The target is a DUF4168 domain-containing protein from Flavobacteriales.

Target sequence: MKKLFLTLTLALASTALFAQIPSMNSMGIDPGKQTDMLMEQLASKIDMSDEQVAKMTDIHNEFFKAADKIVESGTMEQMNKLMGEKDSKVQSLLSKEDFIKYKEVTKQSTGALLDKMRKKSKE

Starting nanobody, numbered sequentially along the chain: QVQLQESGGGLVQAGGSLRLSCAASGSIPVFYRMGWYRQAPGKQRELVAHSGRGGSSDYADSVKGRFTISRDNAKNTVYLQMNSLKPEDTAVYYCNAYELYRSSGGPEYWGQGTQVTVSS

Co-folded model of the target and the binder:
């Protein structure tokens, strides 16, 4: 059993504060907050230019928005494709050294998304 | 040179609303975080709210549920909608912005402030 599921469960529980109304932007995991948390983690490892910060922000806003939808109503195949497309965009934007650091920083969150998809498919 | 200019302050009755705006001008870098601090007479400047470039919002406990921060990255503008205002919200409100990865401590930018006065 992975500790990451426990952390993810707590994050989902925090969205229960808005459970009386299923709202479009405060239900579940907030893509903008996930992006900003990632960008702060990356800044401690990677020295990004202004252009890289802007593009990385846009890439991950789109990724987390799409990932939330796939977790809700999609398939593992769709999630794997989304992750590959995101990684391809990031790889073309970063140096090889920085992309290695990016993959290390995102390792846990990537694993958590895949584990959520595996649990959903067994239900 | 970057300049931040606040607007939208003023005098309002308790229970009322105000909307603050802060726009950047000059040679504008990519701001990671934009937000608002406030300082009442004789008190230390305190955080009110921050908004990240990705769209996150973080609030001081004293304003949660009453204030809403938003930003427009294309216009380099941040907004603070202040509802259910209380006399305790009376302060000079300062816009703040900073860049992400720029060396430890990264450059910070501050506006000159706009007065908000809430009368009972």
């Amino acid at each position: 059993m992975k500790k990451l599921f426990l952390t993810l469960t707590l994050a989902l529980a925090s969205t229960a504060l808005f459970a009386q109304i299923p709202s479009m932007n405060s239900m579940g995991i907030d893509p903008g907050k996930q992006t900003d948390m990632l960008m702060e983690q990356l800044a401690s490892k990677i020295d990004m230019s202004d252009e890289q910060v802007a593009k990385m922000t846009d890439i991950h806003n789109e990724f987390f928005k799409a990932a939330d939808k796939i977790v809700e109503s999609g398939t593992m195949e769709q999630m794997n494709k989304l992750m590959g497309e995101k990684d391809s965009k990031v790889q073309s934007l970063l140096s090889k050294e920085d992309f290695i650091k990016y993959k290390e920083v995102t390792k846990q969150s990537t694993g958590a998304l895949l584990d959520k998809m595996r649990k959903k498919s067994k239900e | 040179q970057v300049q931040l200019q606040e607007s939208g302050g003023g005098l309002v009755q308790a229970g009322g609303s105000l909307r603050l705006s802060c726009a950047a001008s000059g040679s504008i870098p990519v701001f990671y975080r934009m937000g608002w601090y406030r300082q009442a007479p004789g008190k230390q400047r305190e955080l009110v709210a921050h908004s990240g470039r990705g769209g996150s919002s973080d609030y001081a406990d004293s304003v949660k549920g009453r204030f809403t921060i938003s930003r427009d990255n294309a216009k380099n503008t941040v907004y603070l909608q202040m509802n259910s205002l209380k006399p305790e919200d009376t302060a000079v409100y300062y816009c703040n912005a900073y860049e992400l990865y720029r060396s430890s401590g990264g450059p910070e930018y501050w506006g000159q402030g706009t007065q908000v006065t809430v009368s009972s």

Every structure and binding outcome here is a computed prediction, not a measurement.

Problem: Hypothetically, would p.Gly54Ala in CDR2 make this nanobody worse at binding or better?

Solution: Worse, by prediction. The backbone of binder Gly54 hydrogen-bonds to target Asp36 and Asn61, whereas the mutant has no reliable placement. So close an approach may leave no room for a methyl group. The starting design remains the parent.

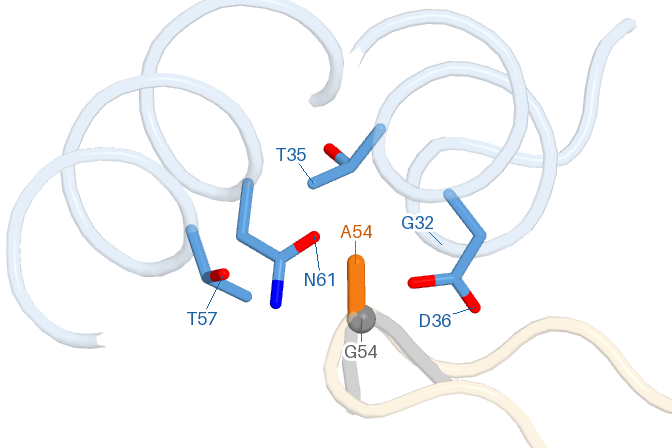
The p.Gly54Ala change overlaid on the parent's pose near target Asp36 and Asn61, with the old residue gray, the new one orange and the target blue. These views use one predicted model apiece and draw its polar contacts as dashes; the text goes by what most predictions agree on, which may be fewer bonds.

Problem: Could you assess whether p.Arg33Met in CDR1 gives a better or a worse binder?

Solution: A better predicted binder. Binder Arg33 forms a salt bridge with target Glu40, while methionine makes no lasting contact. The contacts do not explain the gain, but the bridge appears dispensable. This mutant becomes the parent.

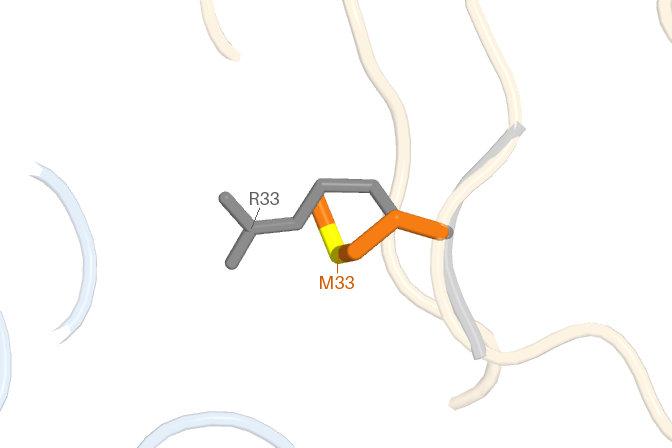
The p.Arg33Met change, with the earlier binder overlaid on the new pose and no target residue near enough to draw.

Problem: What does p.Gly52Tyr/p.Tyr101Gly, in CDR2 and CDR3, do to affinity?

Solution: It raises predicted affinity. Binder Gly52 only grazes target Asp36, but Tyr52 rests against it, while binder position 101 just brushes target Ala43 before and after. The ring may supply useful packing, although paired changes and a shifted pose prevent crediting either alone. Both carry forward.

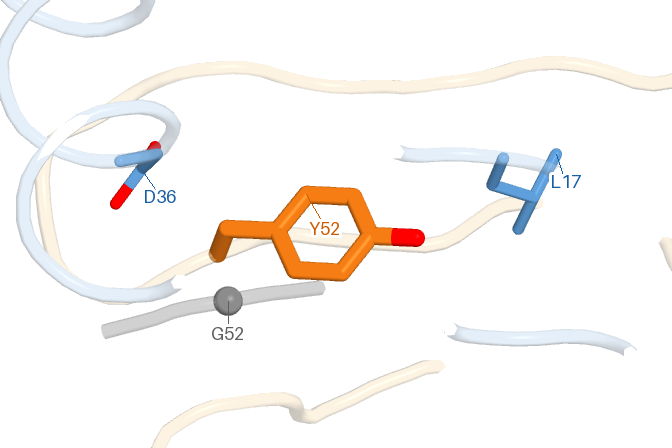
The p.Gly52Tyr change with target Leu17 and Asp36.

Problem: Would p.Tyr32Arg in CDR1 make the parent worse at binding or better?

Solution: Far worse, in the model. Binder Tyr32 lies against target Asp36 and Glu40, hydrogen-bonding to Glu40 and the backbone of Asp36. Arginine might seem suited to these acidic neighbours, yet no convincing complex emerges. Positive charge apparently cannot replace the ring and its hydroxyl, so Tyr32 stays.

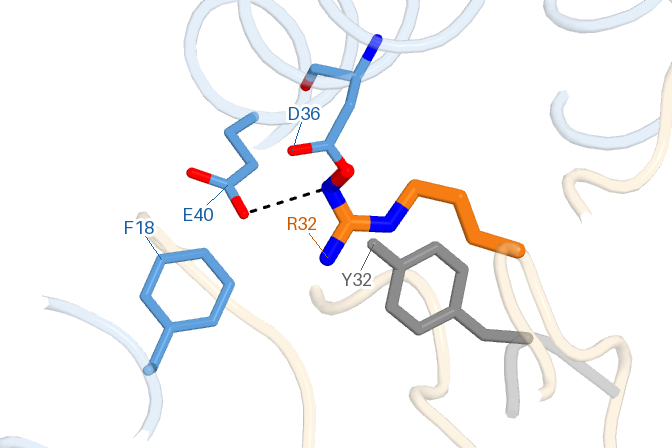
The p.Tyr32Arg change with target Phe18, Asp36 and Glu40.

Problem: Can you judge whether p.Gly54Glu/p.Gly101Glu yields a better or a worse binder?

Solution: A much worse binder is predicted, with no dependable pose. In the parent, Gly54 bonds to target Asp36 and Asn61, and Gly101 skims target Ala43. Glutamate at 54 could crowd the backbone and repel Asp36, though its effect cannot be separated from that at 101. Neither change is kept.

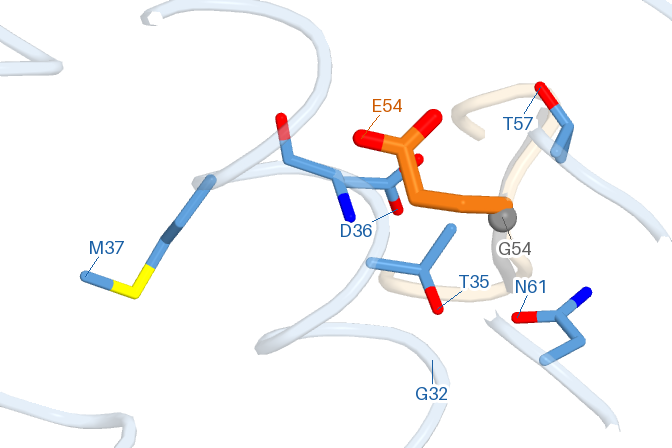
The p.Gly54Glu change overlaid on the parent's pose near target Asp36, Thr57 and Asn61.

Problem: How does p.Val30Lys in CDR1 affect affinity?

Solution: It sharply lowers computed affinity. Binder Val30 sits against target Asp50 and hydrogen-bonds to it through the backbone. The mutant cannot be placed with confidence despite its complementary charge, suggesting that this spot suits a compact side chain. The parent stands.

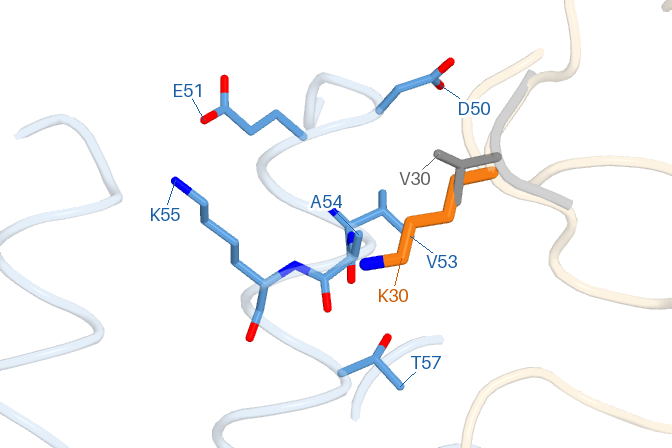
The p.Val30Lys change overlaid on the parent's pose near target Asp50, Val53 and Ala54.

Problem: Hypothetically, would p.Ser56Gly in CDR2 make binding worse or better?

Solution: Far worse, as modelled. Binder Ser56 leans on target Lys33 and hydrogen-bonds to target Asp36 through both backbone and side chain. With glycine, no clear binding arrangement appears. Losing the hydroxyl probably matters, and a looser loop may add to the cost. Serine is retained.

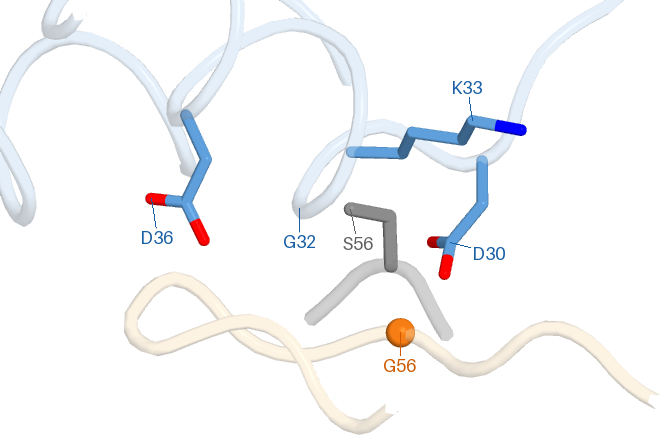
The p.Ser56Gly change with target Lys33 and Asp36.

Problem: Could you assess whether p.Leu100His/p.Arg102Tyr in CDR3 makes a better or a worse binder?

Solution: A far worse one, by prediction. Binder Leu100 nestles against target Met39, Ala43 and Val53, while binder Arg102 has no consistent partner. The mutant finds no reliable pose. Polar histidine may suit that hydrophobic patch poorly, but either change could be responsible, and both are dropped.

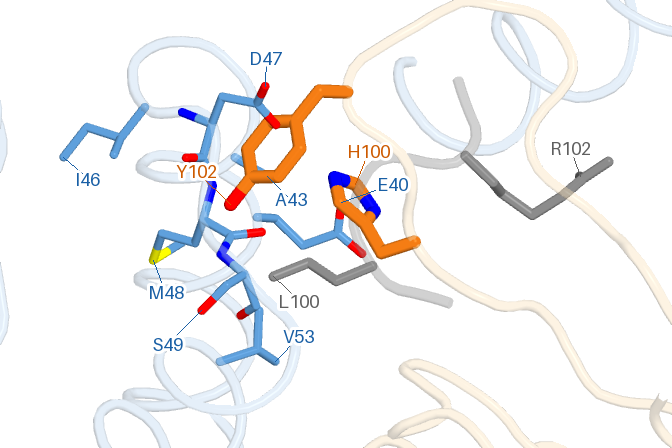
The p.Leu100His/p.Arg102Tyr changes overlaid on the parent's pose near target Ala43, Asp47 and Val53.

Problem: What does p.Tyr52Gly/p.Leu100Phe do to affinity?

Solution: It lowers expected affinity. Binder Phe100 keeps leucine's partners and adds target Met48, while binder Gly52 scarcely reaches target Asp36, where tyrosine packs. The pose moves, and binder Tyr32 loses its bond to the Asp36 backbone and its bond and packing with target Glu40. These losses plausibly outweigh the new contact, though neither change is isolated. The parent stays.

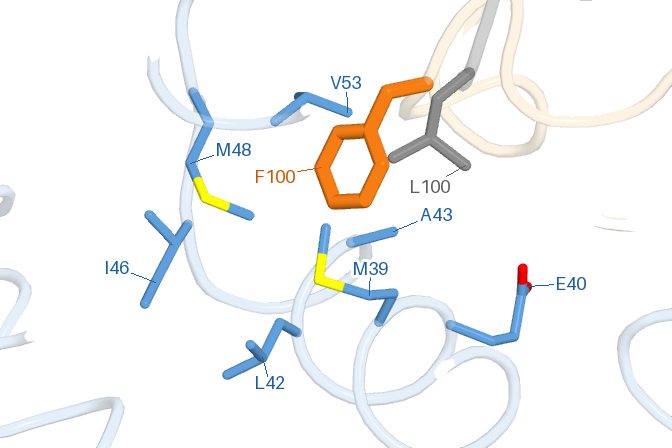
The p.Leu100Phe change with target Met39, Ala43, Met48 and Val53.

Problem: Would p.Arg102Leu make the parent worse at binding or better?

Solution: Much worse, the prediction says. Binder Arg102 holds no steady contact, whereas Leu102 settles against target Ser44, Ile46 and Asp47 in a shifted pose. The added contacts do not explain the decline, and they show that touching more of the target need not help. Arginine remains.

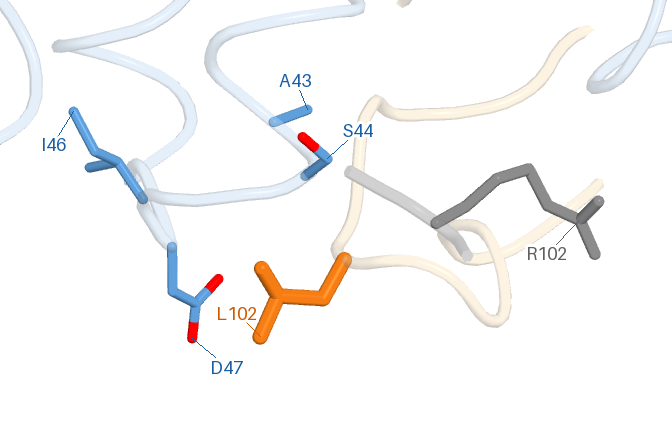
The p.Arg102Leu change near target Ser44, Ile46 and Asp47, with the parent overlaid on the new pose.

Problem: Can you tell whether p.Tyr32Lys produces a better or a worse binder?

Solution: A far worse predicted binder. The packing and hydrogen bonds of binder Tyr32 at target Asp36 and Glu40 give way to an uncertain placement. As with arginine, a flexible cation seems a poor substitute for a flat, hydrogen-bonding ring. The change is discarded.

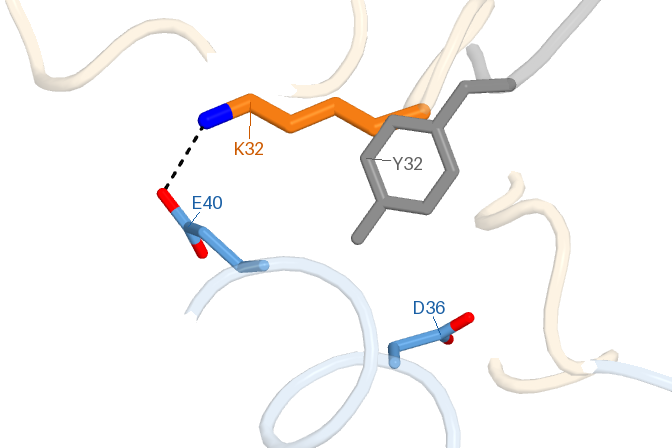
The p.Tyr32Lys change with target Asp36 and Glu40.

Problem: What happens to affinity with p.Ser56Lys?

Solution: Modelled affinity falls steeply, and no trustworthy pose remains. Lysine removes the hydroxyl that bonds to target Asp36 and would bring positive charge beside target Lys33. Since glycine also fares badly, the missing hydroxyl is the simpler explanation. The parent is unchanged.

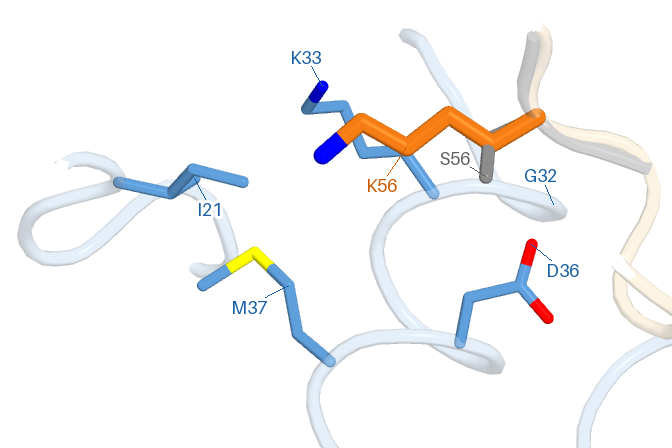
The p.Ser56Lys change overlaid on the parent's pose near target Lys33 and Asp36.

Problem: Hypothetically, would p.Gly55Thr in CDR2 leave binding worse or better?

Solution: Far worse, as computed. The backbone of binder Gly55 hydrogen-bonds to target Asp36, and the mutant lacks a convincing placement. Branched threonine may hinder the turn that presents this backbone to the carboxylate. Glycine stays.

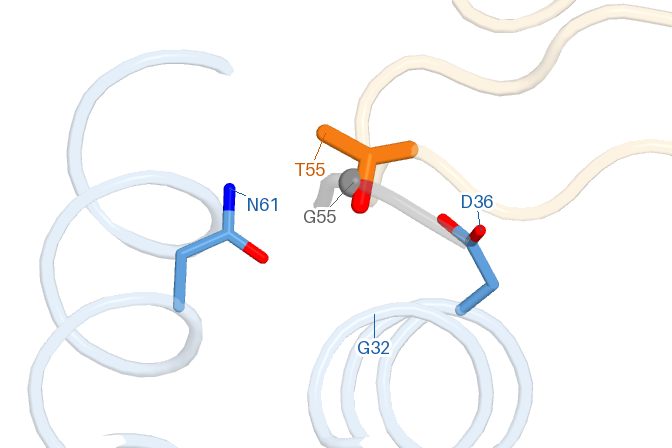
The p.Gly55Thr change with target Gly32, Asp36 and Asn61.

Problem: Could you assess whether p.Glu99Arg in CDR3 gives a better or a worse binder?

Solution: A far better predicted binder. Binder Glu99 holds a negative charge close to target Asp50, whereas Arg99 forms a salt bridge with it. Turning repulsion into attraction probably accounts for the large gain. This mutant becomes the parent.

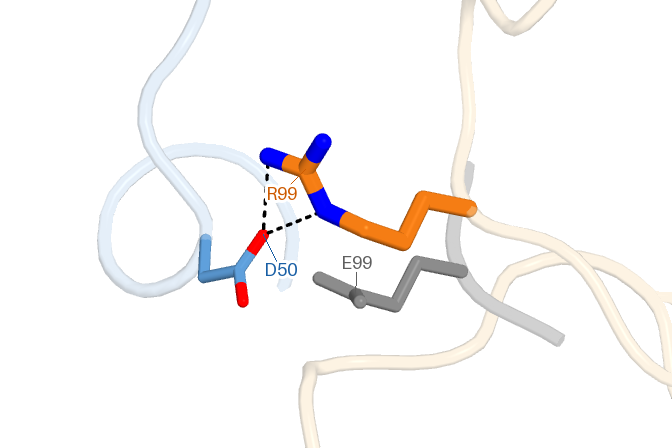
The p.Glu99Arg change with target Asp50.

Problem: What does p.Arg53Tyr in CDR2 do to affinity?

Solution: It lowers predicted affinity. Both arginine and tyrosine lie against target Ala54 and Thr57, but the pose shifts and binder Val30 loses its packing with Ala54. The stiffer ring may fit only at the expense of CDR1. Arg53 is kept.

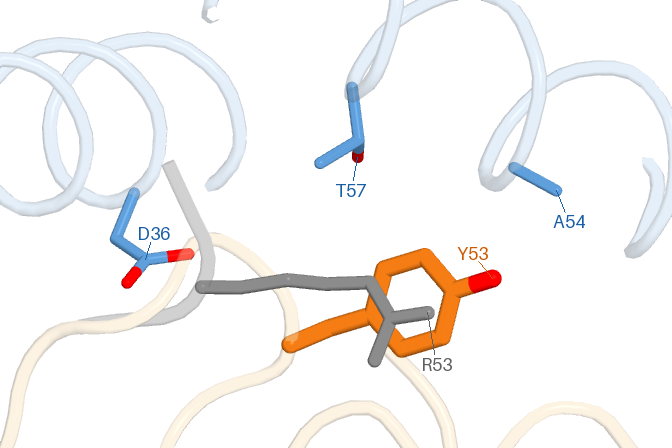
The p.Arg53Tyr change with target Asp36, Ala54 and Thr57.

Problem: Would p.Ser56Gln make the parent worse at binding or better?

Solution: Far worse, by prediction. Binder Gln56 keeps the backbone bond to target Asp36 and packs against it and target Lys33, but serine's side-chain bond is gone. As the pose shifts, binder Tyr32 gains a bond to Asp36 and packing with target Met39, while losing its bond to target Glu40. Again the short hydroxyl appears hard to replace, and the parent stands.

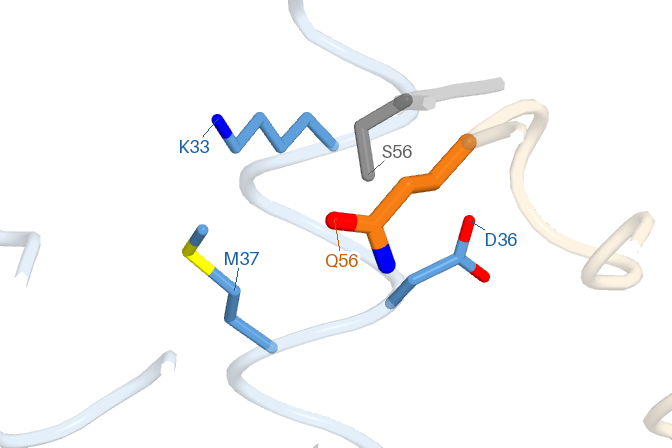
The p.Ser56Gln change with target Lys33, Asp36 and Met37.

The best design carries p.Arg33Met/p.Gly52Tyr/p.Glu99Arg/p.Tyr101Gly. It has a confidently modelled interface and is predicted to bind far better than the starting nanobody.

Final sequence: QVQLQESGGGLVQAGGSLRLSCAASGSIPVFYMMGWYRQAPGKQRELVAHSYRGGSSDYADSVKGRFTISRDNAKNTVYLQMNSLKPEDTAVYYCNAYRLGRSSGGPEYWGQGTQVTVSS

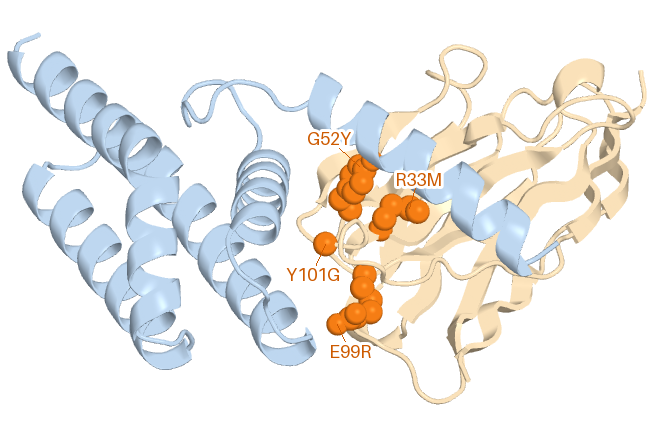
The whole final complex, with the target pale blue, the binder pale orange and the side chains that differ from the start as orange spheres.

What, then, does this target want? Around target Asp36, the predictions favor a close-fitting CDR2, with Gly54, Gly55 and Ser56 offering backbone hydrogen bonds and serine adding its hydroxyl. Binder Tyr52 packs alongside, although its benefit is seen only together with Gly101. Against target Ala54 and Thr57, binder position 53 does better with arginine than with tyrosine.

Near target Asp50, they favor a positive side chain at binder position 99 and compact valine at 30. They also favor the ring and hydroxyl of binder Tyr32 beside target Asp36 and Glu40, and aliphatic Leu100 on the target's Met39, Ala43 and Val53 patch. Binder position 33 needs no salt bridge and fares better with methionine.

The predictions argue against enlarging binder Gly54 or Gly55, replacing Ser56, leaving an acid at 99 or putting leucine at 102. Nor do they reward positive charge wherever the target is acidic: it helps at binder position 99, where it replaces a like charge, and hurts at 30 and 32, where it replaces residues that already pack against the target.